Editing a minibinder against mitochondrial ATP synthase subunit s

The starting design was a helical minibinder of 67 residues, set against a mostly helical face of mitochondrial ATP synthase subunit s from bdelloid rotifers. All structures were computer models, and the effects on binding were predicted by evaluating those modelled interfaces, not measured.

Target sequence: MELAKYYLEQVRYDRKRAREIGPDRACTEWLLRCGGSVRFKHWGSFISNYNTIPTGASGQFHIEEIRAVNACITSEGFAYLDGLSHLKKIHLEKCDQVADSSFARCNKVKETLESITLIDLTQISDNGLAYLAGLKNLKQIDLARLPNVKNREAVMKLLKNELPQCTIIYNDEHPPAFELKEK

Starting binder: SDEIDLQMLELKAKAFRQIEEGNFDEEKIKKEYADLFKKRAEDSGESEEEVIEQFLENQRELKKMRQ

Predicted complex (target, then binder):
């Protein structure tokens, strides 16, 4: 078995699976198999262990927060955001395969997404950050250490103009997230 | 320059909204933003055609991804 083919199967969007088990469970499975974590609405803690995914019907649990630190997620996998109805926060840190098109796909959750944190993402450019301008419900954007962003001032001005009620912080001294552990 | 960079980012945000709404028109954008593409070409050293084609190709990729 070619490792690249197996890897691609783990990160790609499976539309049929998502329809069968619902968007919240499909997105949870994707994130956890790729090393990310989620917190459900009304829960106090993130889950990160694939074996701890709730066994009930998918309509009983709704993702409220996504936290991917050093996860092997890719831009294609952001298709799993489609259909999430309670997602409010996304934190992405040290995910080397996350590219600009990931943020184009965040439009699927524009009705609920309120906060996005982007730290140490090597592929993200000014163009990717421009896609955030369409997420009109954003209240908080935190950015740090994005080496492929070439004109920070232009990006900040665009986002402030398009999202005037959003708090936008671009500060490279943002502390690294602690790795999440199972509780 | 910073002003040209901002104007290009504003155009990209606008084009993305138009693609999401299903009303992106390549010819209308080329006509409306002809001066900006010219200024970008002067700033980058590329031809106007190269600047325009790179921009439009990026929008076509976003359009494909929309499905």
């Amino acid at each position: 078995m070619e490792l690249a083919k197996y890897y691609l199967e783990q990160v790609r969007y499976d539309r049929k699976r998502a329809r069968e088990i619902g968007p919240d469970r499909a997105c949870t499975e994707w994130l956890l198999r790729c090393g990310g974590s989620v917190r459900f609405k009304h829960w106090g803690s993130f889950i990160s262990n694939y074996n701890t995914i709730p066994t009930g019907a998918s309509g009983q649990f709704h993702i409220e927060e996504i936290r991917a630190v050093n996860a092997c997620i890719t831009s294609e996998g952001f298709a799993y955001l489609d259909g999430l109805s309670h997602l409010k926060k996304i934190h992405l840190e040290k995910c080397d395969q996350v590219a600009d098109s990931s943020f184009a796909r965040c439009n699927k959750v524009k009705e609920t997404l309120e906060s996005i944190t982007l730290i140490d993402l090597t592929q993200i450019s000014d163009n990717g950050l421009a896609y955030l301008a369409g997420l009109k419900n954003l209240k908080q954007i935190d950015l740090a250490r994005l080496p492929n962003v070439k004109n920070r001032e232009a990006v900040m001005k665009l986002l402030k103009n398009e999202l005037p009620q959003c708090t936008i912080i671009y500060n490279d001294e943002h502390p690294p997230a602690f790795e999440l552990k199972e509780k | 320059s910073d002003e040209i960079d901002l104007q290009m980012l504003e155009l990209k945000a606008k084009a993305f909204r138009q693609i999401e709404e299903g009303n992106f028109d390549e010819e209308k954008i080329k006509k409306e933003y002809a001066d900006l593409f010219k200024k970008r070409a002067e700033d980058s050293g590329e031809s106007e055609e190269e600047v325009i084609e790179q921009f439009l190709e990026n929008q076509r990729e976003l359009k494909k991804m929309r499905q």

Binder helix 1 made most of the contacts. Its Asp2 and Asp5 hydrogen-bonded to the target's Asn151, while Leu6, Leu9 and Glu10 covered the patch around Ala154, Val155 and Leu158. Further along, Lys12 bonded to target Asn127, Phe16 lay against Ala104 and Tyr131, Arg17 formed a salt bridge with Glu162, and Glu20 bonded to Asn107. From helix 3, Leu62 rested on target Tyr131 and Met65 on Ser101 and Arg105. Each round edited the current lead, meaning the best design up to that point.

1. L9M/E10M was predicted to be strongly deleterious. The binder's Leu9 had sat on target Asp126, Ala154 and Val155, and Glu10 on Leu158, but the variant could not be placed reliably. Flexible methionine may have fitted less snugly than branched leucine, though either edit could have been responsible.

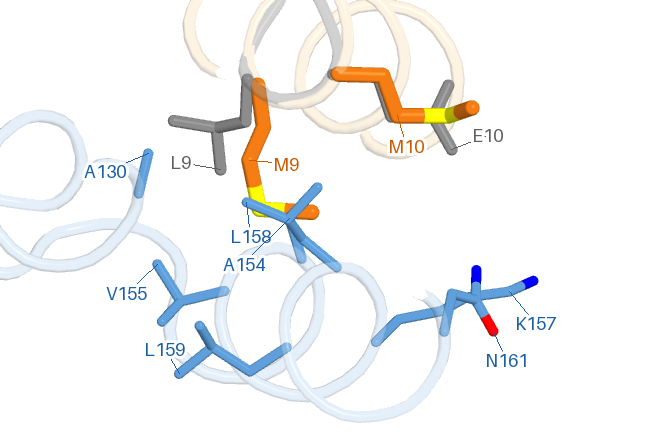
L9M/E10M laid onto the earlier pose near Ala154, Val155 and Leu158, with old side chains gray, new ones orange and target residues blue. In every panel, a dashed line is a polar contact in that particular model; only those that persist from model to model count as bonds in the text.

2. F16H was computed to be unfavorable. Histidine still met the target's Tyr131 but lost Ala104, and a new hydrogen bond from binder Arg66 to the Ala104 backbone did not compensate. The more polar ring probably suited this hydrophobic spot less well.

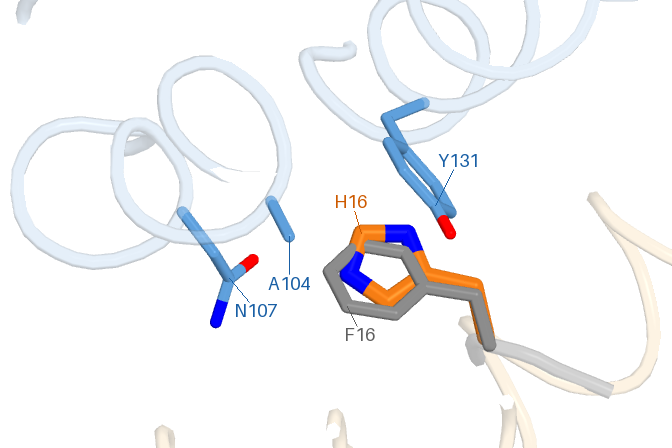
F16H beside target Ala104, Asn107 and Tyr131.

3. For A13E/M65L, the computed effect was highly unfavorable, and no dependable pose emerged. Binder Ala13 had only grazed target Ala130, Ala133 and Leu158, so glutamate may have forced charge into a small nonpolar space. Replacing Met65, which had lain on Ser101 and Arg105, could also have contributed.

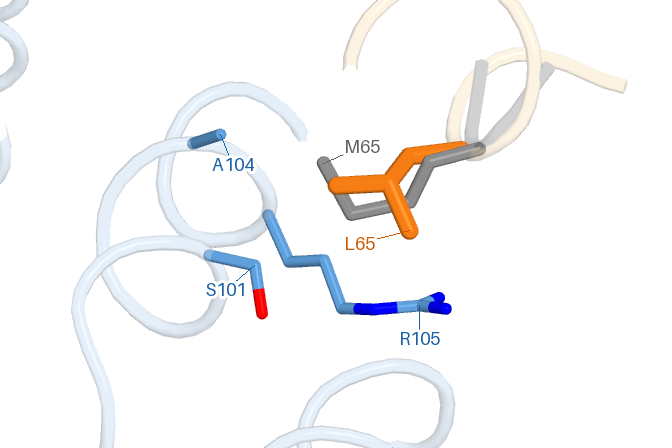
M65L with target Ser101, Ala104 and Arg105.

4. L6M/L62Y was predicted to be severely deleterious. Binder Leu6 had covered target Ala154, Lys157 and Leu158, and Leu62 had leaned on Tyr131. Both ends of the interface changed together and the variant's placement was uncertain, so the cause remained unresolved.

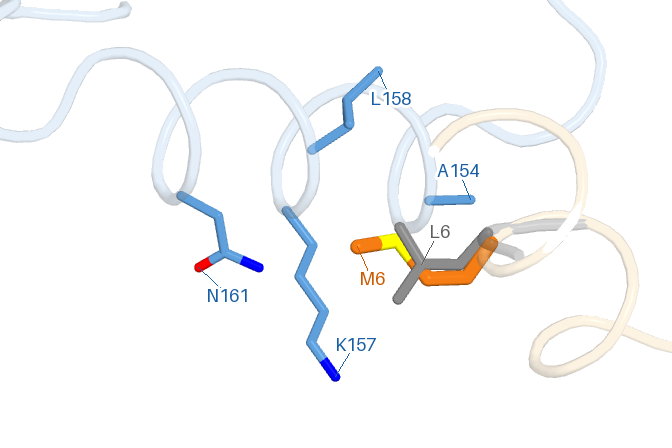
L6M near target Ala154, Lys157 and Leu158.

5. R66F was computed to be strongly favorable and became the current lead. Arginine, near the end of helix 3, had hardly reached the target's Lys108, whereas phenylalanine settled against both Ala104 and Lys108. The ring likely buried a methyl group and the lysine's hydrocarbon stem, while removing a positive charge from a basic neighborhood.

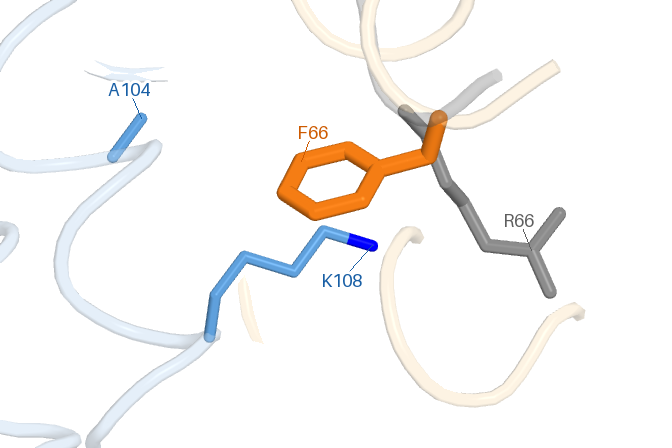
R66F next to target Ala104 and Lys108.

6. D5H was predicted to be deleterious by a wide margin. Histidine still touched the target's Asn151, but its hydrogen bond went to Asp126 instead, and binder Leu6 picked up contact with Ala154. The extra contacts did not help, suggesting that aspartate's compact carboxylate and its bond to Asn151 mattered more.

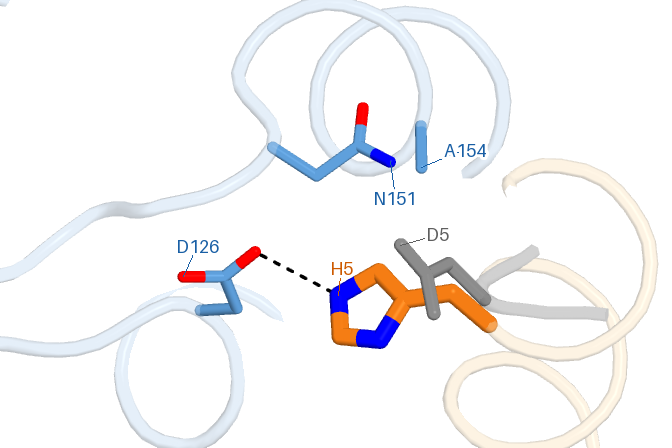
D5H among target Asp126, Asn151 and Ala154.

7. E20R came out neutral in the prediction and was not kept. In the current lead, binder Glu20 touched target Asn107 and formed a salt bridge with Lys110. Arginine put like charges together but hydrogen-bonded to Asn107, so the effects may have cancelled, or the position may have contributed little.

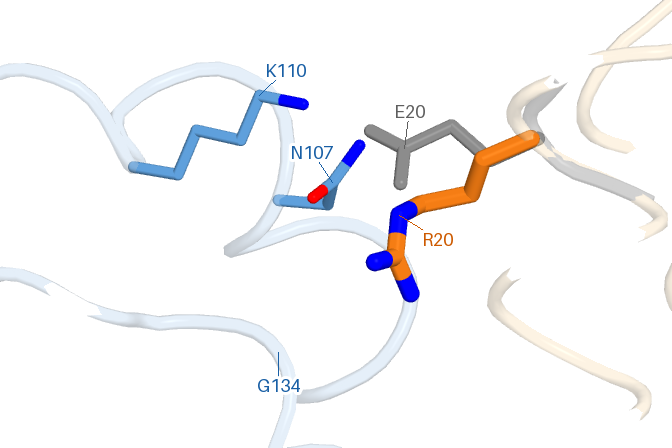
E20R facing target Asn107 and Lys110.

8. The computed effect of L6W was unfavorable. Tryptophan retained leucine's contacts with target Lys157 and Leu158 and added Ala154, but binder Glu10 came off Leu158. The large indole seemed to gain its surface at a neighbor's expense.

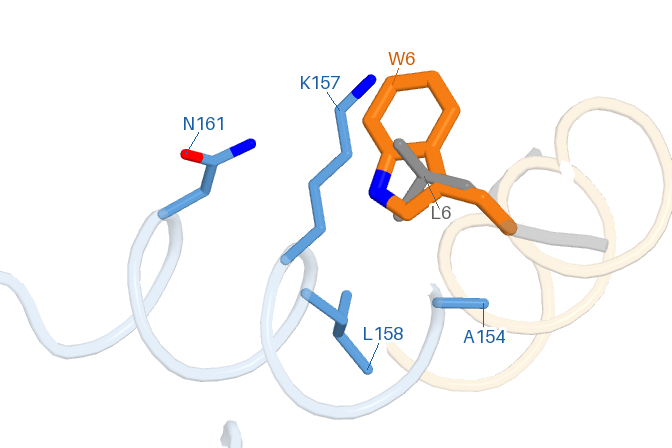
L6W over target Ala154, Lys157 and Leu158.

9. D2T/N58D was predicted to be beneficial, and both edits entered the current lead. Threonine kept the hydrogen bond to target Asn151 and nestled against Glu153 and Ala154, plausibly helping by removing the repulsion between Asp2 and Glu153. Meanwhile, binder position 58 gave up its bond to Tyr131, and Lys12 lost its bond to Asn127. Neither edit was tested alone.

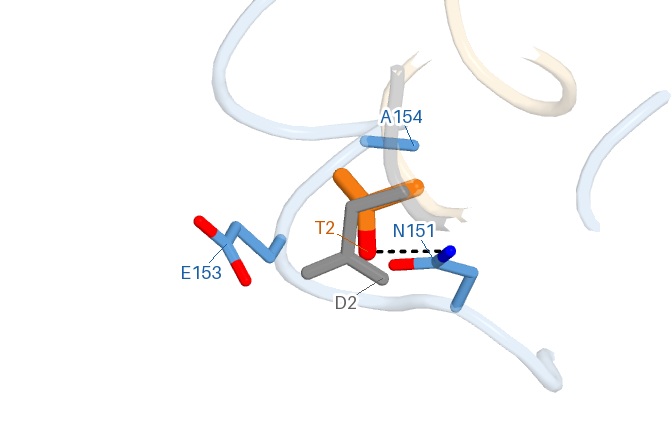
D2T with target Asn151, Glu153 and Ala154.

10. F16I/L62V was predicted to be neutral, leaving the current lead unchanged. Both smaller side chains stayed on the target's Tyr131, and binder Lys12 joined them, although Ile16 no longer reached Ala104 or Asn107. Since the polar histidine had fared worse, hydrophobicity at position 16 probably mattered more than a ring.

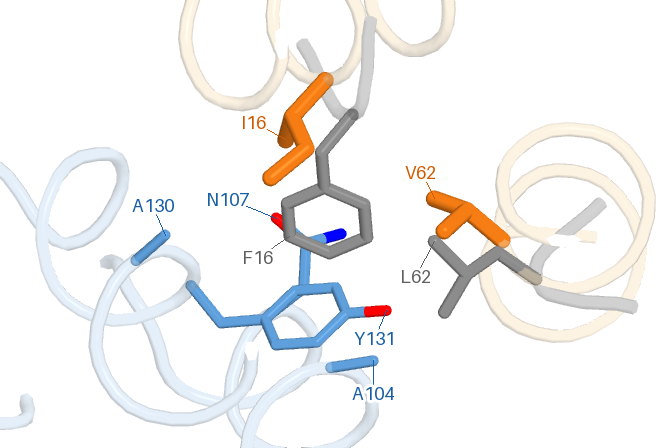
F16I/L62V around target Ala104, Asn107 and Tyr131.

11. With L6F, the predicted effect was neutral, and leucine stayed. Like tryptophan, phenylalanine added target Ala154 to Lys157 and Leu158, but Glu10 kept its contact, and binder Glu3 gained a salt bridge to Lys157. The site apparently accepted a single ring without rewarding it.

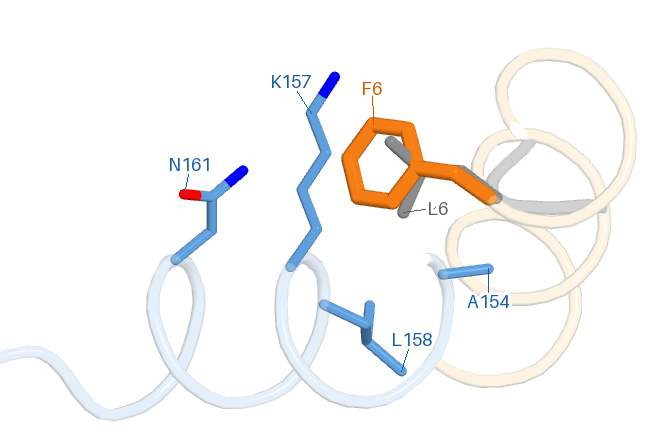
L6F against target Ala154, Lys157 and Leu158.

12. F16W/M65F was computed to be unfavorable. Trp16 still met target Ala104, Asn107 and Tyr131, Phe65 still met Ser101 and Arg105, and binder Leu9 gained Ala130. These contacts did not explain the decline, though the added bulk may have fitted poorly.

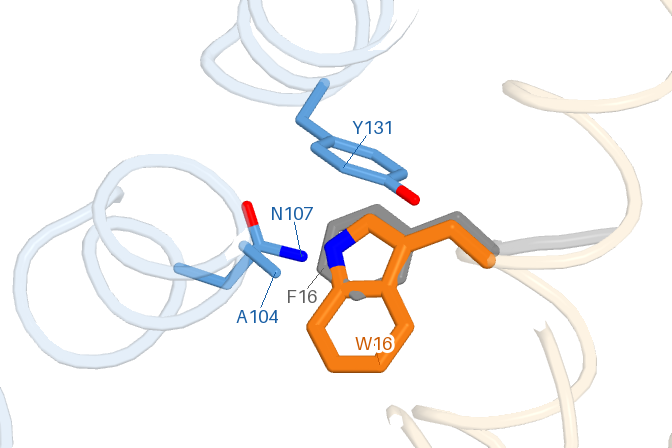
F16W alongside target Ala104, Asn107 and Tyr131.

13. K12V/R40Y was computed to be favorable, and the pair was carried forward. Lys12 had by then only rested on target Asn127, while valine touched both Asn127 and Tyr131, perhaps offering the aromatic ring a better nonpolar partner. Position 40, on binder helix 2, had no lasting target contact before or after, but an indirect contribution could not be excluded.

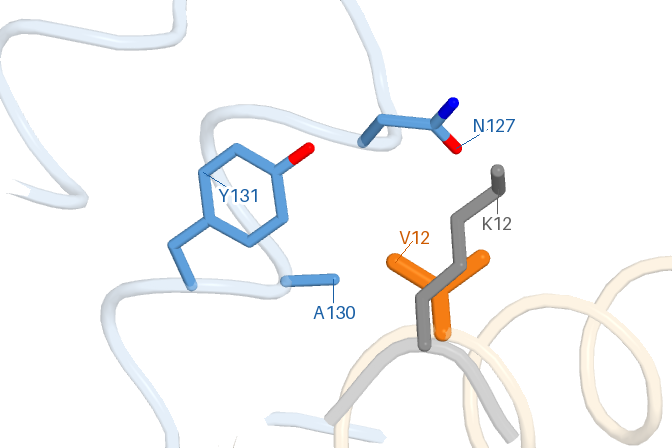
K12V near target Asn127, Ala130 and Tyr131.

14. E20A was predicted to be neutral and was set aside. Alanine only brushed the target's Asn107, giving up glutamate's hydrogen bond there and its salt bridge to Lys110. Together with E20R, this suggested that those polar interactions added little, perhaps because water competed for them.

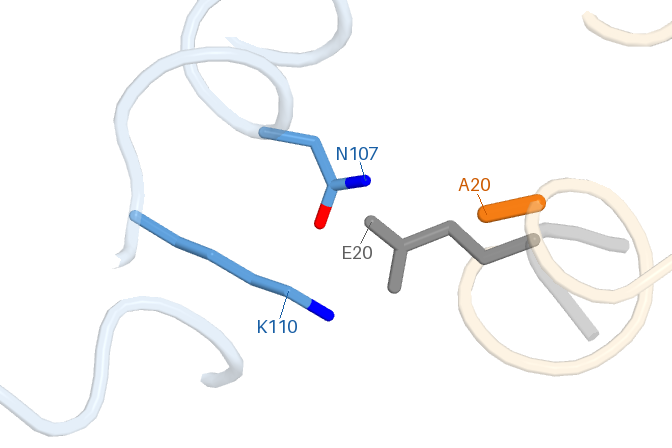
E20A opposite target Asn107 and Lys110.

15. L56M was predicted to be neutral, so the current lead stood. Neither side chain at this helix 3 position held a contact with the target, consistent with a conservative swap away from the interface.

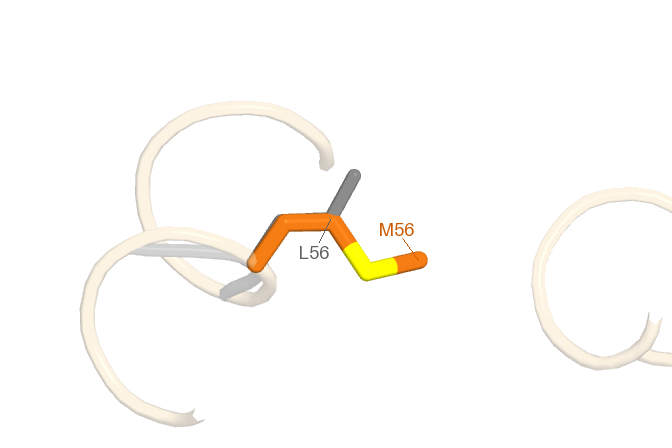
L56M, with no target residue close enough to draw.

16. D58Y/M65N was predicted to be deleterious. Where Asp58 had scarcely met target Asn127, tyrosine bonded to Asp100 and lay against it, Asn127 and Tyr131. Asn65 bonded to Arg105 but abandoned methionine's contacts with Ser101 and Ala104. That lost packing may have outweighed the new bonds, although the edits were not separated.

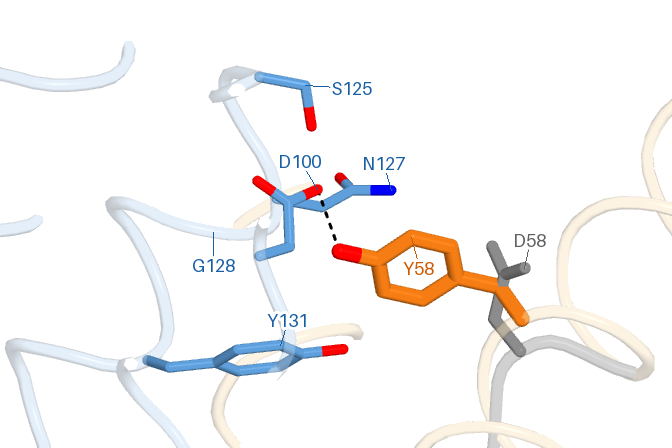
D58Y among target Asp100, Asn127 and Tyr131.

The best design overall came from round 13 and carried D2T/K12V/R40Y/N58D/R66F. It was computed to be far more favorable than the start, with a confidently modelled interface in which Phe66 now rested on target Asn107.

Final binder: STEIDLQMLELVAKAFRQIEEGNFDEEKIKKEYADLFKKYAEDSGESEEEVIEQFLEDQRELKKMFQ

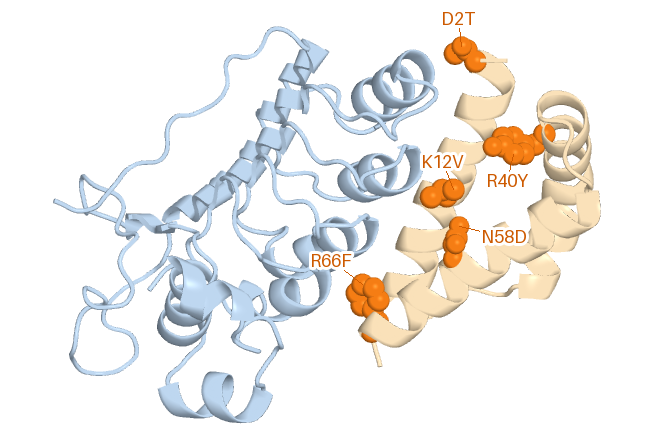
The final complex, with the target pale blue, the binder pale orange and side chains that differ from the start as orange spheres.

For this target, the predictions favored hydrophobic side chains of moderate size along binder helix 1: Leu6 and Leu9 on the target's Ala154, Val155 and Leu158 patch, and Val12 with Phe16 or Ile16 on Tyr131. On helix 3, they favored a nonpolar residue at 62, Met65 against Ser101 and Arg105, and above all Phe66, the only gain traced to a single edit. Among polar positions, they supported Asp5 bonded to target Asn151 and an uncharged Thr2 beside Glu153, with Arg17 retained, untested, opposite Glu162. Positions 20 and 56 were tolerant.

The predictions argued against histidine at 5 or 16 and tryptophan at 6. Replacing Leu9, Glu10, Ala13 or Met65 also looked risky, although that evidence came only from paired edits.